# Shaping a minibinder for a Streptomyces subtilisin inhibitor domain

Picture an aspartate on a surface helix, its negative charge facing outward, with more aspartates nearby. That was the centre of our site on a subtilisin inhibitor domain-containing protein from Streptomyces. All structures and binding outcomes here were computed, and none was measured.

The target: MKRTLAHPLAAATLVGLALTGTATAAPGPGDSTATAPKPPTRLHLTVTDSAGVAKDVFLGCRPTGGNHPDAALACDALHDAGGDFDKLKGDPDAICTTEYDPVTAKAEGTYNEVPVSWEKEFGNACELNARTTPVFAF

The starting binder, with 66 residues: NLFHRIERALVSAIKTTKMMIRILRRYLDENEDDEDYEEYEEMRPMLRIRLRILKRMLRMLRAAAQ

Backbone model:
Amino acid sequence: MKRTLAHPLAAATLVGLALTGTATAAPGPGDSTATAPKPPTRLHLTVTDSAGVAKDVFLGCRPTGGNHPDAALACDALHDAGGDFDKLKGDPDAICTTEYDPVTAKAEGTYNEVPVSWEKEFGNACELNARTTPVFAF
Amino acid sequence: NLFHRIERALVSAIKTTKMMIRILRRYLDENEDDEDYEEYEEMRPMLRIRLRILKRMLRMLRAAAQ
Repeated sequence: MKRTLAHPLAAATLVGLALTGTATAAPGPGDSTATAPKPPTRLHLTVTDSAGVAKDVFLGCRPTGGNHPDAALACDALHDAGGDFDKLKGDPDAICTTEYDPVTAKAEGTYNEVPVSWEKEFGNACELNARTTPVFAF
Repeated sequence: NLFHRIERALVSAIKTTKMMIRILRRYLDENEDDEDYEEYEEMRPMLRIRLRILKRMLRMLRAAAQ
């Protein structure tokens, strides 16, 4: 277990979080950040609307990467769901109509090196967002 | 006017909170073996709660202006 130190100082500022509480500095101002090895989570995420128009992004986690517009938040959400796309929390405050304008979300790749092949249709884009944001919010 | 100042402040606070989440995630990604990793990882849900609250406040502010 590498989490043996009580380090309350690190909670003082989030901007300084990576710089104050560890032996390894976060990307330092004067040093190149080492780029990570291939992330164990590598996902191709696709949303297809009722007209068949698709949007897609690539999402990497550990380290965070890809071209997802909110990759860090998406990785956090997926981690909280344990990699189970059906357990994504989304936006619990969302209010959606019952309009039927189906959209299909698809995830292909790996989660922590375990193959993922998931696909689900939602009644409309609001419902997709309510159940999956920010993972499929692109 | 006051509405627009409050709206811009909430938008700015949301952007700042997303930046904090991104910085914390980068630290966690680069320091998986750090002795303090779990302590910093525990801050992650606090930031996500803050972001949710700020987004709710902005949604309510905009709805009230309708």

That central aspartate was the target's Asp76, which formed salt bridges with arginines on both binder helices. Each mutant was built on and compared with the best design so far, the template.

## 1. Position 55

We began with lysine 55 to arginine, on the binder's second helix, where the lysine had no steady target contact. Predicted binding was essentially unchanged. The pose shifted, but arginine kept the same charge and found no partner either. The template stayed.

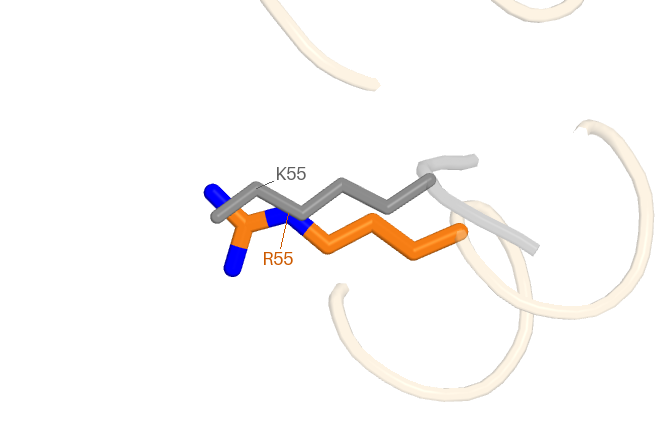
Lysine 55 to arginine, with the old side chain gray and the new one orange; target residues, blue in these close-ups, are too distant to appear. In every panel, a dashed line is a polar contact in that particular model; some don't hold up in repeat predictions, and the text doesn't count them.

## 2. Position 26

Next came arginine 26 to histidine, on the first helix, again without a lasting target contact. The prediction held level, so the template stayed. The histidine also stood free, although in a shifted pose the binder's Arg59 gained a hydrogen bond to the backbone of target Asp93.

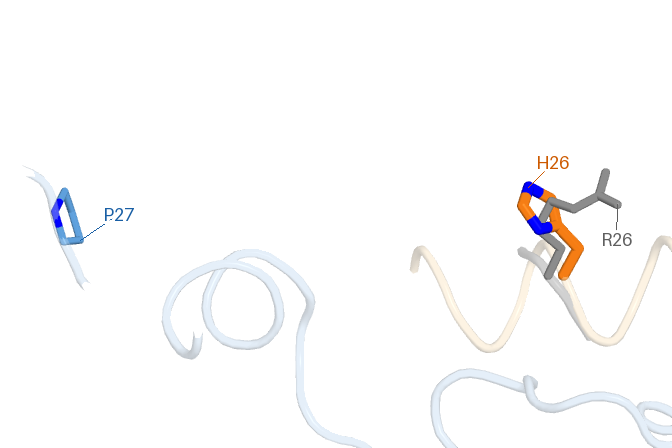
Arginine 26 to histidine, shown with target Pro27.

## 3. Positions 21, 33 and 51

This mutant combined isoleucine 21 to tyrosine, aspartate 33 to tyrosine and leucine 51 to arginine. Ile21 and Leu51, on different helices, both rested against target Leu73, while Asp33 lay free in the loop.

The result was a large predicted loss, with no reliable docking. Bulk and charge may have spoiled the hydrophobic contact, but no replacement could be blamed individually.

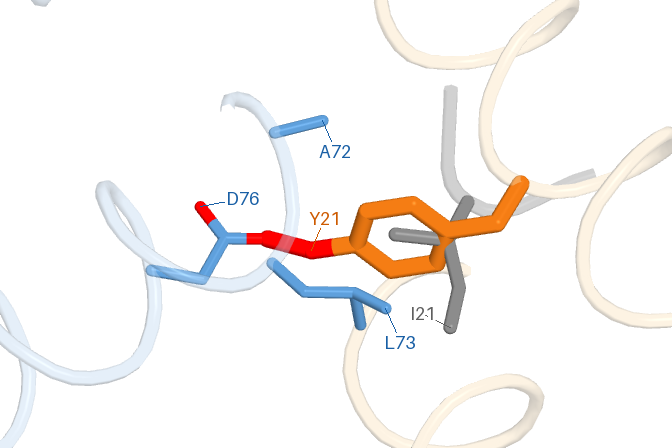
Isoleucine 21 to tyrosine, with target Ala72, Leu73 and Asp76.

## 4. Positions 24, 25 and 32

Here we had leucine 24 to glutamine, arginine 25 to leucine and glutamate 32 to aspartate. On the first helix, Leu24 had no steady target contact, while Arg25 touched the target's Ala72 and paired with its Asp76. Glu32, in the loop, paired with target Arg62.

Together they were predicted to diminish binding sharply, leaving the pose uncertain. Leucine cannot form Arg25's salt bridge, a plausible cause, though not an isolated one.

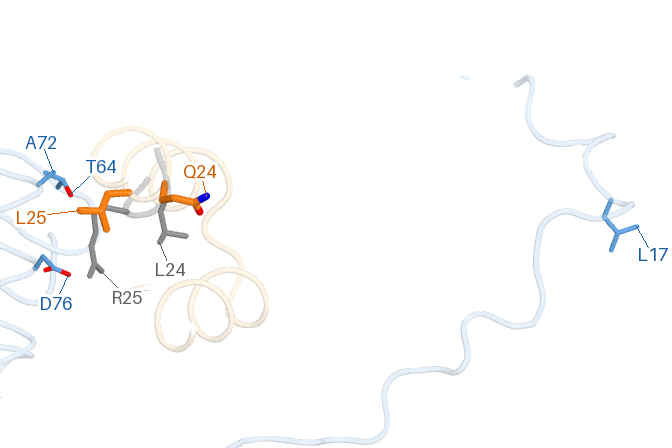
Arginine 25 to leucine and leucine 24 to glutamine, with target Leu17, Thr64, Ala72 and Asp76.

## 5. Positions 27, 39 and 44

The replacements were tyrosine 27 to phenylalanine on the first helix, with glutamate 39 to leucine and arginine 44 to histidine on the second. Only Arg44 had engaged the target, through salt bridges to Asp76 and Asp80.

A large predicted loss followed, and no convincing complex emerged. Histidine, shorter and mostly neutral, was the natural suspect, but it had not changed alone.

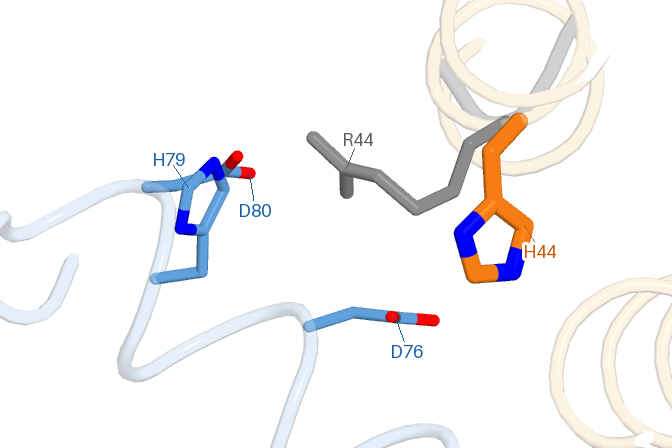
Arginine 44 to histidine, with target Asp76, His79 and Asp80.

## 6. Position 52

Then came arginine 52 to methionine, where the second helix lay against target Pro92. This was predicted to boost binding, and the mutant became the template.

Methionine only grazed Pro92, but the binder moved and its Arg59 hydrogen-bonded to the backbone of target Asp93. That bond had also appeared in mutant 2 without benefit, so the contacts left the gain unexplained.

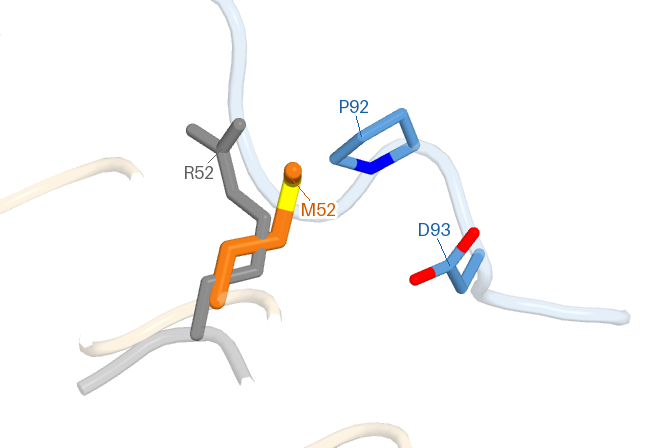
Arginine 52 to methionine, with target Pro92 and Asp93.

## 7. Position 44

Now consider arginine 44 to glutamate. The arginine paired with the target's Asp76 and Asp80, and here also touched its His79. Predicted binding suffered a large loss, with no dependable pose. The reversal probably turned attraction to those aspartates into repulsion.

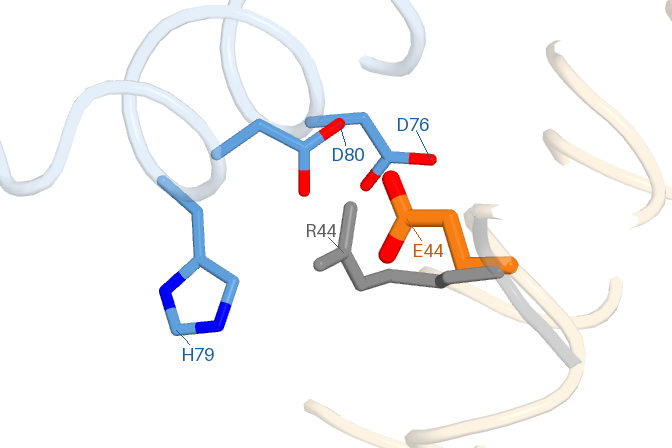
Arginine 44 to glutamate, overlaid on the earlier pose, with target Asp76, His79 and Asp80.

## 8. Position 59

Late in the second helix came arginine 59 to histidine. The arginine formed a salt bridge with target Asp91 and lay against Asp93, hydrogen-bonding to its backbone.

The replacement was predicted to diminish binding. In a shifted pose, histidine merely brushed target Ile95. In this setting, it apparently could not take over the arginine's hold on the acidic loop.

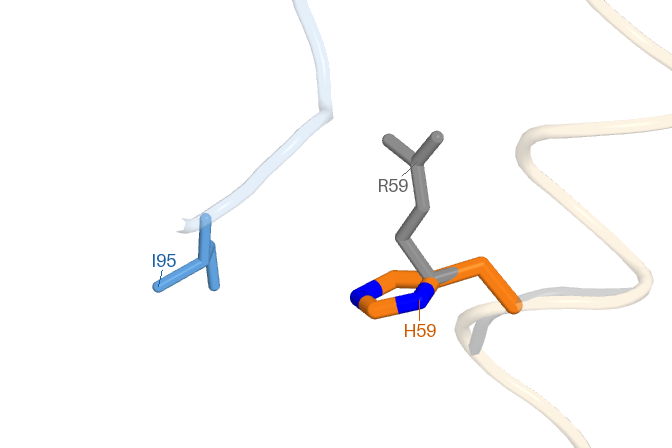
Arginine 59 to histidine, with the old binder overlaid on the new pose, near target Ile95.

## 9. Position 22

On the first helix we tried arginine 22 to asparagine. In this template, the arginine paired with target Asp70 and touched Ala72. The outcome was a predicted loss.

Asparagine, short and neutral, scarcely reached Ala72, and the missing salt bridge probably mattered. As the binder shifted, its Leu51 met target Leu73, but its Arg44, Arg48 and Arg59 each gave up some contact.

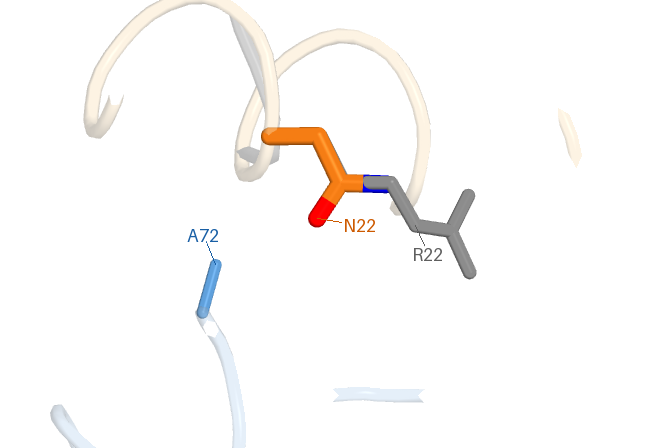
Arginine 22 to asparagine, with the old binder overlaid on the new pose, near target Ala72.

## 10. Position 29

At the end of the first helix came aspartate 29 to glutamate. The aspartate touched target Pro63 and hydrogen-bonded to Thr64, backbone included.

This was predicted to diminish binding greatly, and the binder could not be placed with confidence. The charge was unchanged, so the extra methylene may have misplaced the carboxylate.

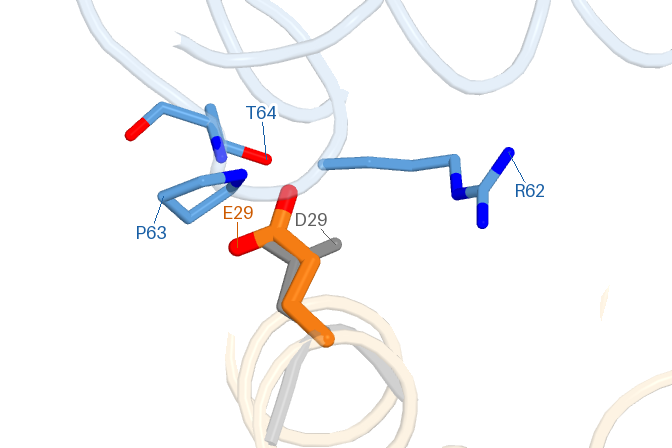
Aspartate 29 to glutamate, overlaid on the earlier pose, with target Arg62, Pro63 and Thr64.

## 11. Position 45

Next was proline 45 to lysine, within the second helix, where the proline had no persistent target contact. It brought a large predicted gain and became the template.

The lysine found no partner, but the binder resettled. Its Ile21 and Arg25 pressed against target Asp76, and Arg25 traded Ala72 for Cys75. Binder Asp29 let go of target Pro63 and the Thr64 backbone. Proline disrupts helical hydrogen bonding, so removing it may have helped the helix present its arginines. Added positive charge could also have suited this acidic site.

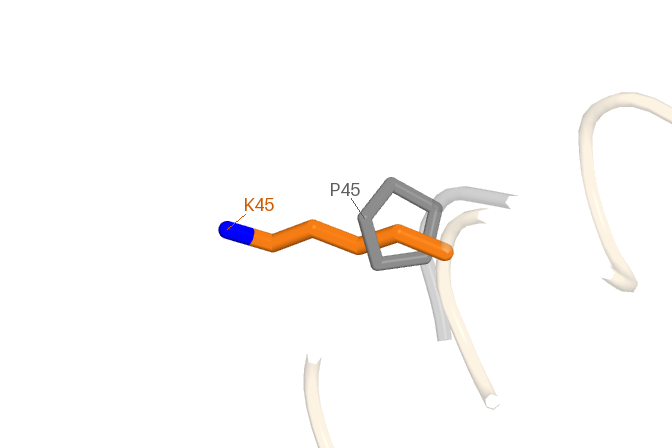
Proline 45 to lysine, with the old binder overlaid on the new pose and no target residue close enough to show.

## 12. Position 32

In the loop, glutamate 32 to proline altered a residue paired with target Arg62. Predicted binding showed neither gain nor loss, and the template stayed.

Proline made no steady contact, while the shifted binder brought its Tyr40 against target His7. The salt bridge was apparently dispensable, or offset.

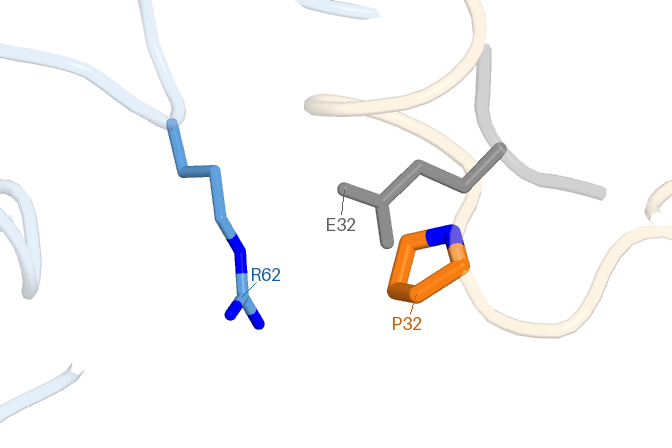
Glutamate 32 to proline, with target Arg62.

## 13. Position 59

We returned to arginine 59 to histidine, now with Lys45 present. The arginine still paired with target Asp91 and touched Asp93. The predicted loss was large, and no trustworthy pose remained. Histidine alone again seemed unable to hold this loop.

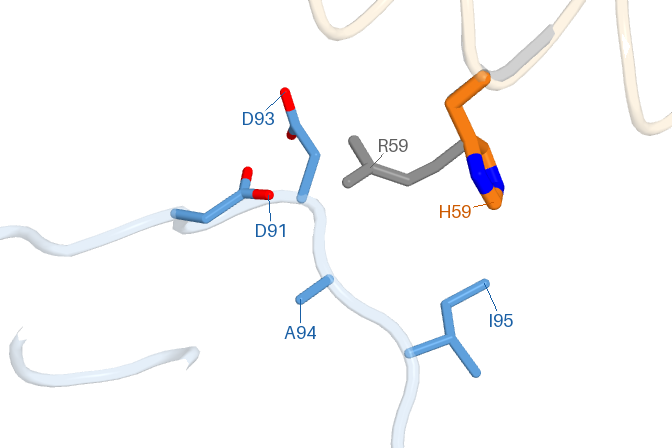
Arginine 59 to histidine, overlaid on the earlier pose, with target Asp91, Asp93, Ala94 and Ile95.

## 14. Positions 26, 55 and 59

This mutant joined arginine 26 to glutamate, lysine 55 to arginine and arginine 59 to histidine. Arg26 had skimmed target Thr64 and Ala72, Lys55 had no steady partner, and Arg59 held target Asp91 and Asp93. The combination was predicted to boost binding and became the template.

In the new pose, Glu26 rested on target Ala72. Arg55 hydrogen-bonded to the target's Gly90 backbone and lay against Asp91. His59 hydrogen-bonded to Asp91 and nestled against it, Asp93 and Ala94. Binder Arg56 also leaned on target Asp93, while Arg22 left target Leu73.

Perhaps Arg55 supplied a grip that let histidine fit. The credit, though, belonged to the whole set.

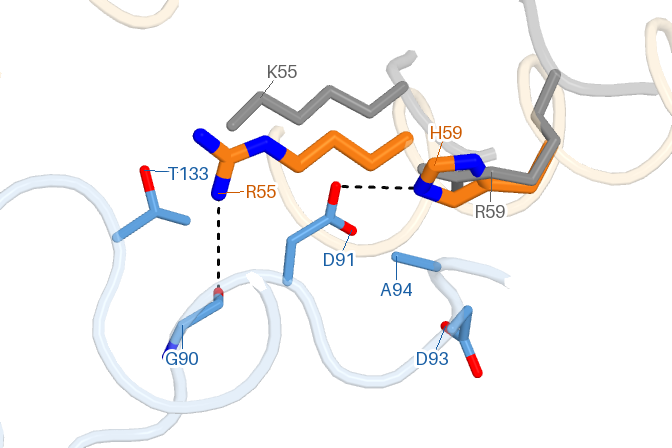
Arginine 59 to histidine and lysine 55 to arginine, with target Gly90, Asp91, Asp93, Ala94 and Thr133.

## 15. Position 25

Then came arginine 25 to proline, on the first helix. The arginine lay across the target's Cys75, Asp76 and His79, with a salt bridge to Asp76. Predicted binding fell steeply, with no credible docking. Proline removed the charge and probably distorted the helix too.

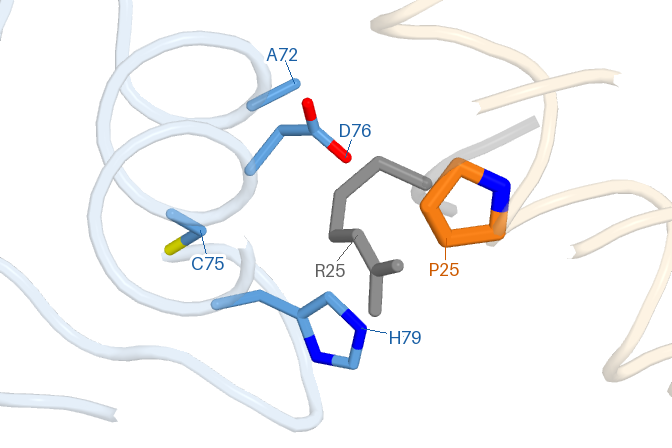
Arginine 25 to proline, overlaid on the earlier pose, with target Ala72, Cys75, Asp76 and His79.

## 16. Position 44

Here arginine 44 to histidine came alone, at the residue bridging target Asp76 and Asp80. It gave a large predicted loss and an unresolved pose. Like glutamate, histidine lacked the long, positive side chain that these aspartates seemed to require.

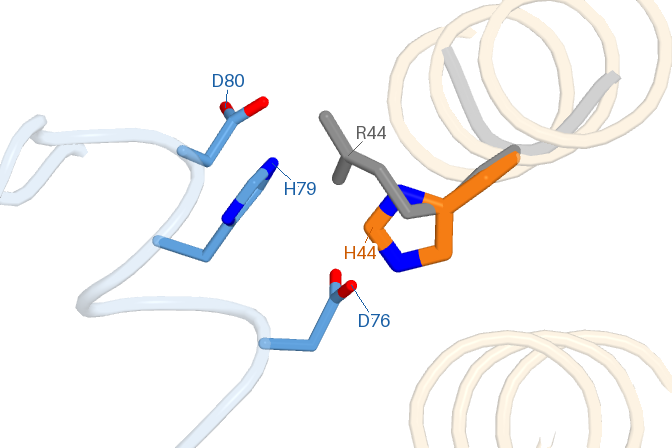
Arginine 44 to histidine, overlaid on the earlier pose, with target Asp76, His79 and Asp80.

## What this target wants

The best design was mutant 14, carrying Glu26, Lys45, Met52, Arg55 and His59. It had a confidently modelled interface and a large predicted gain over the start.

Its sequence: NLFHRIERALVSAIKTTKMMIRILREYLDENEDDEDYEEYEEMRKMLRIRLMILRRMLHMLRAAAQ

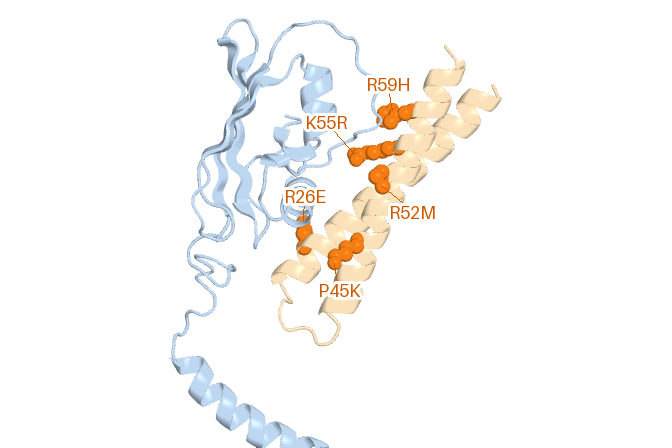
The final complex, with the target pale blue, the binder pale orange and the side chains that differ from the start as orange spheres.

The predictions favored long, positive side chains facing the target's aspartates: Arg22 at Asp70, Arg25 at Asp76, and Arg44 at Asp76 and Asp80. Binder Arg48 and Arg56, never varied, added salt bridges to target Asp76 and Asp93. Hydrophobic Ile21 covered target Leu73, and position 29, near target Arg62, preferred aspartate to glutamate when tested.

On the second helix, the predictions favored lysine over proline at 45 and methionine over arginine at 52. The target loop from Gly90 to Ala94 suited hydrogen-bonding Arg55 and His59, accompanied by Glu26. They argued against histidine at 59 on its own, proline within the helices, and neutralizing or reversing the binder's charges at 22, 25 and 44.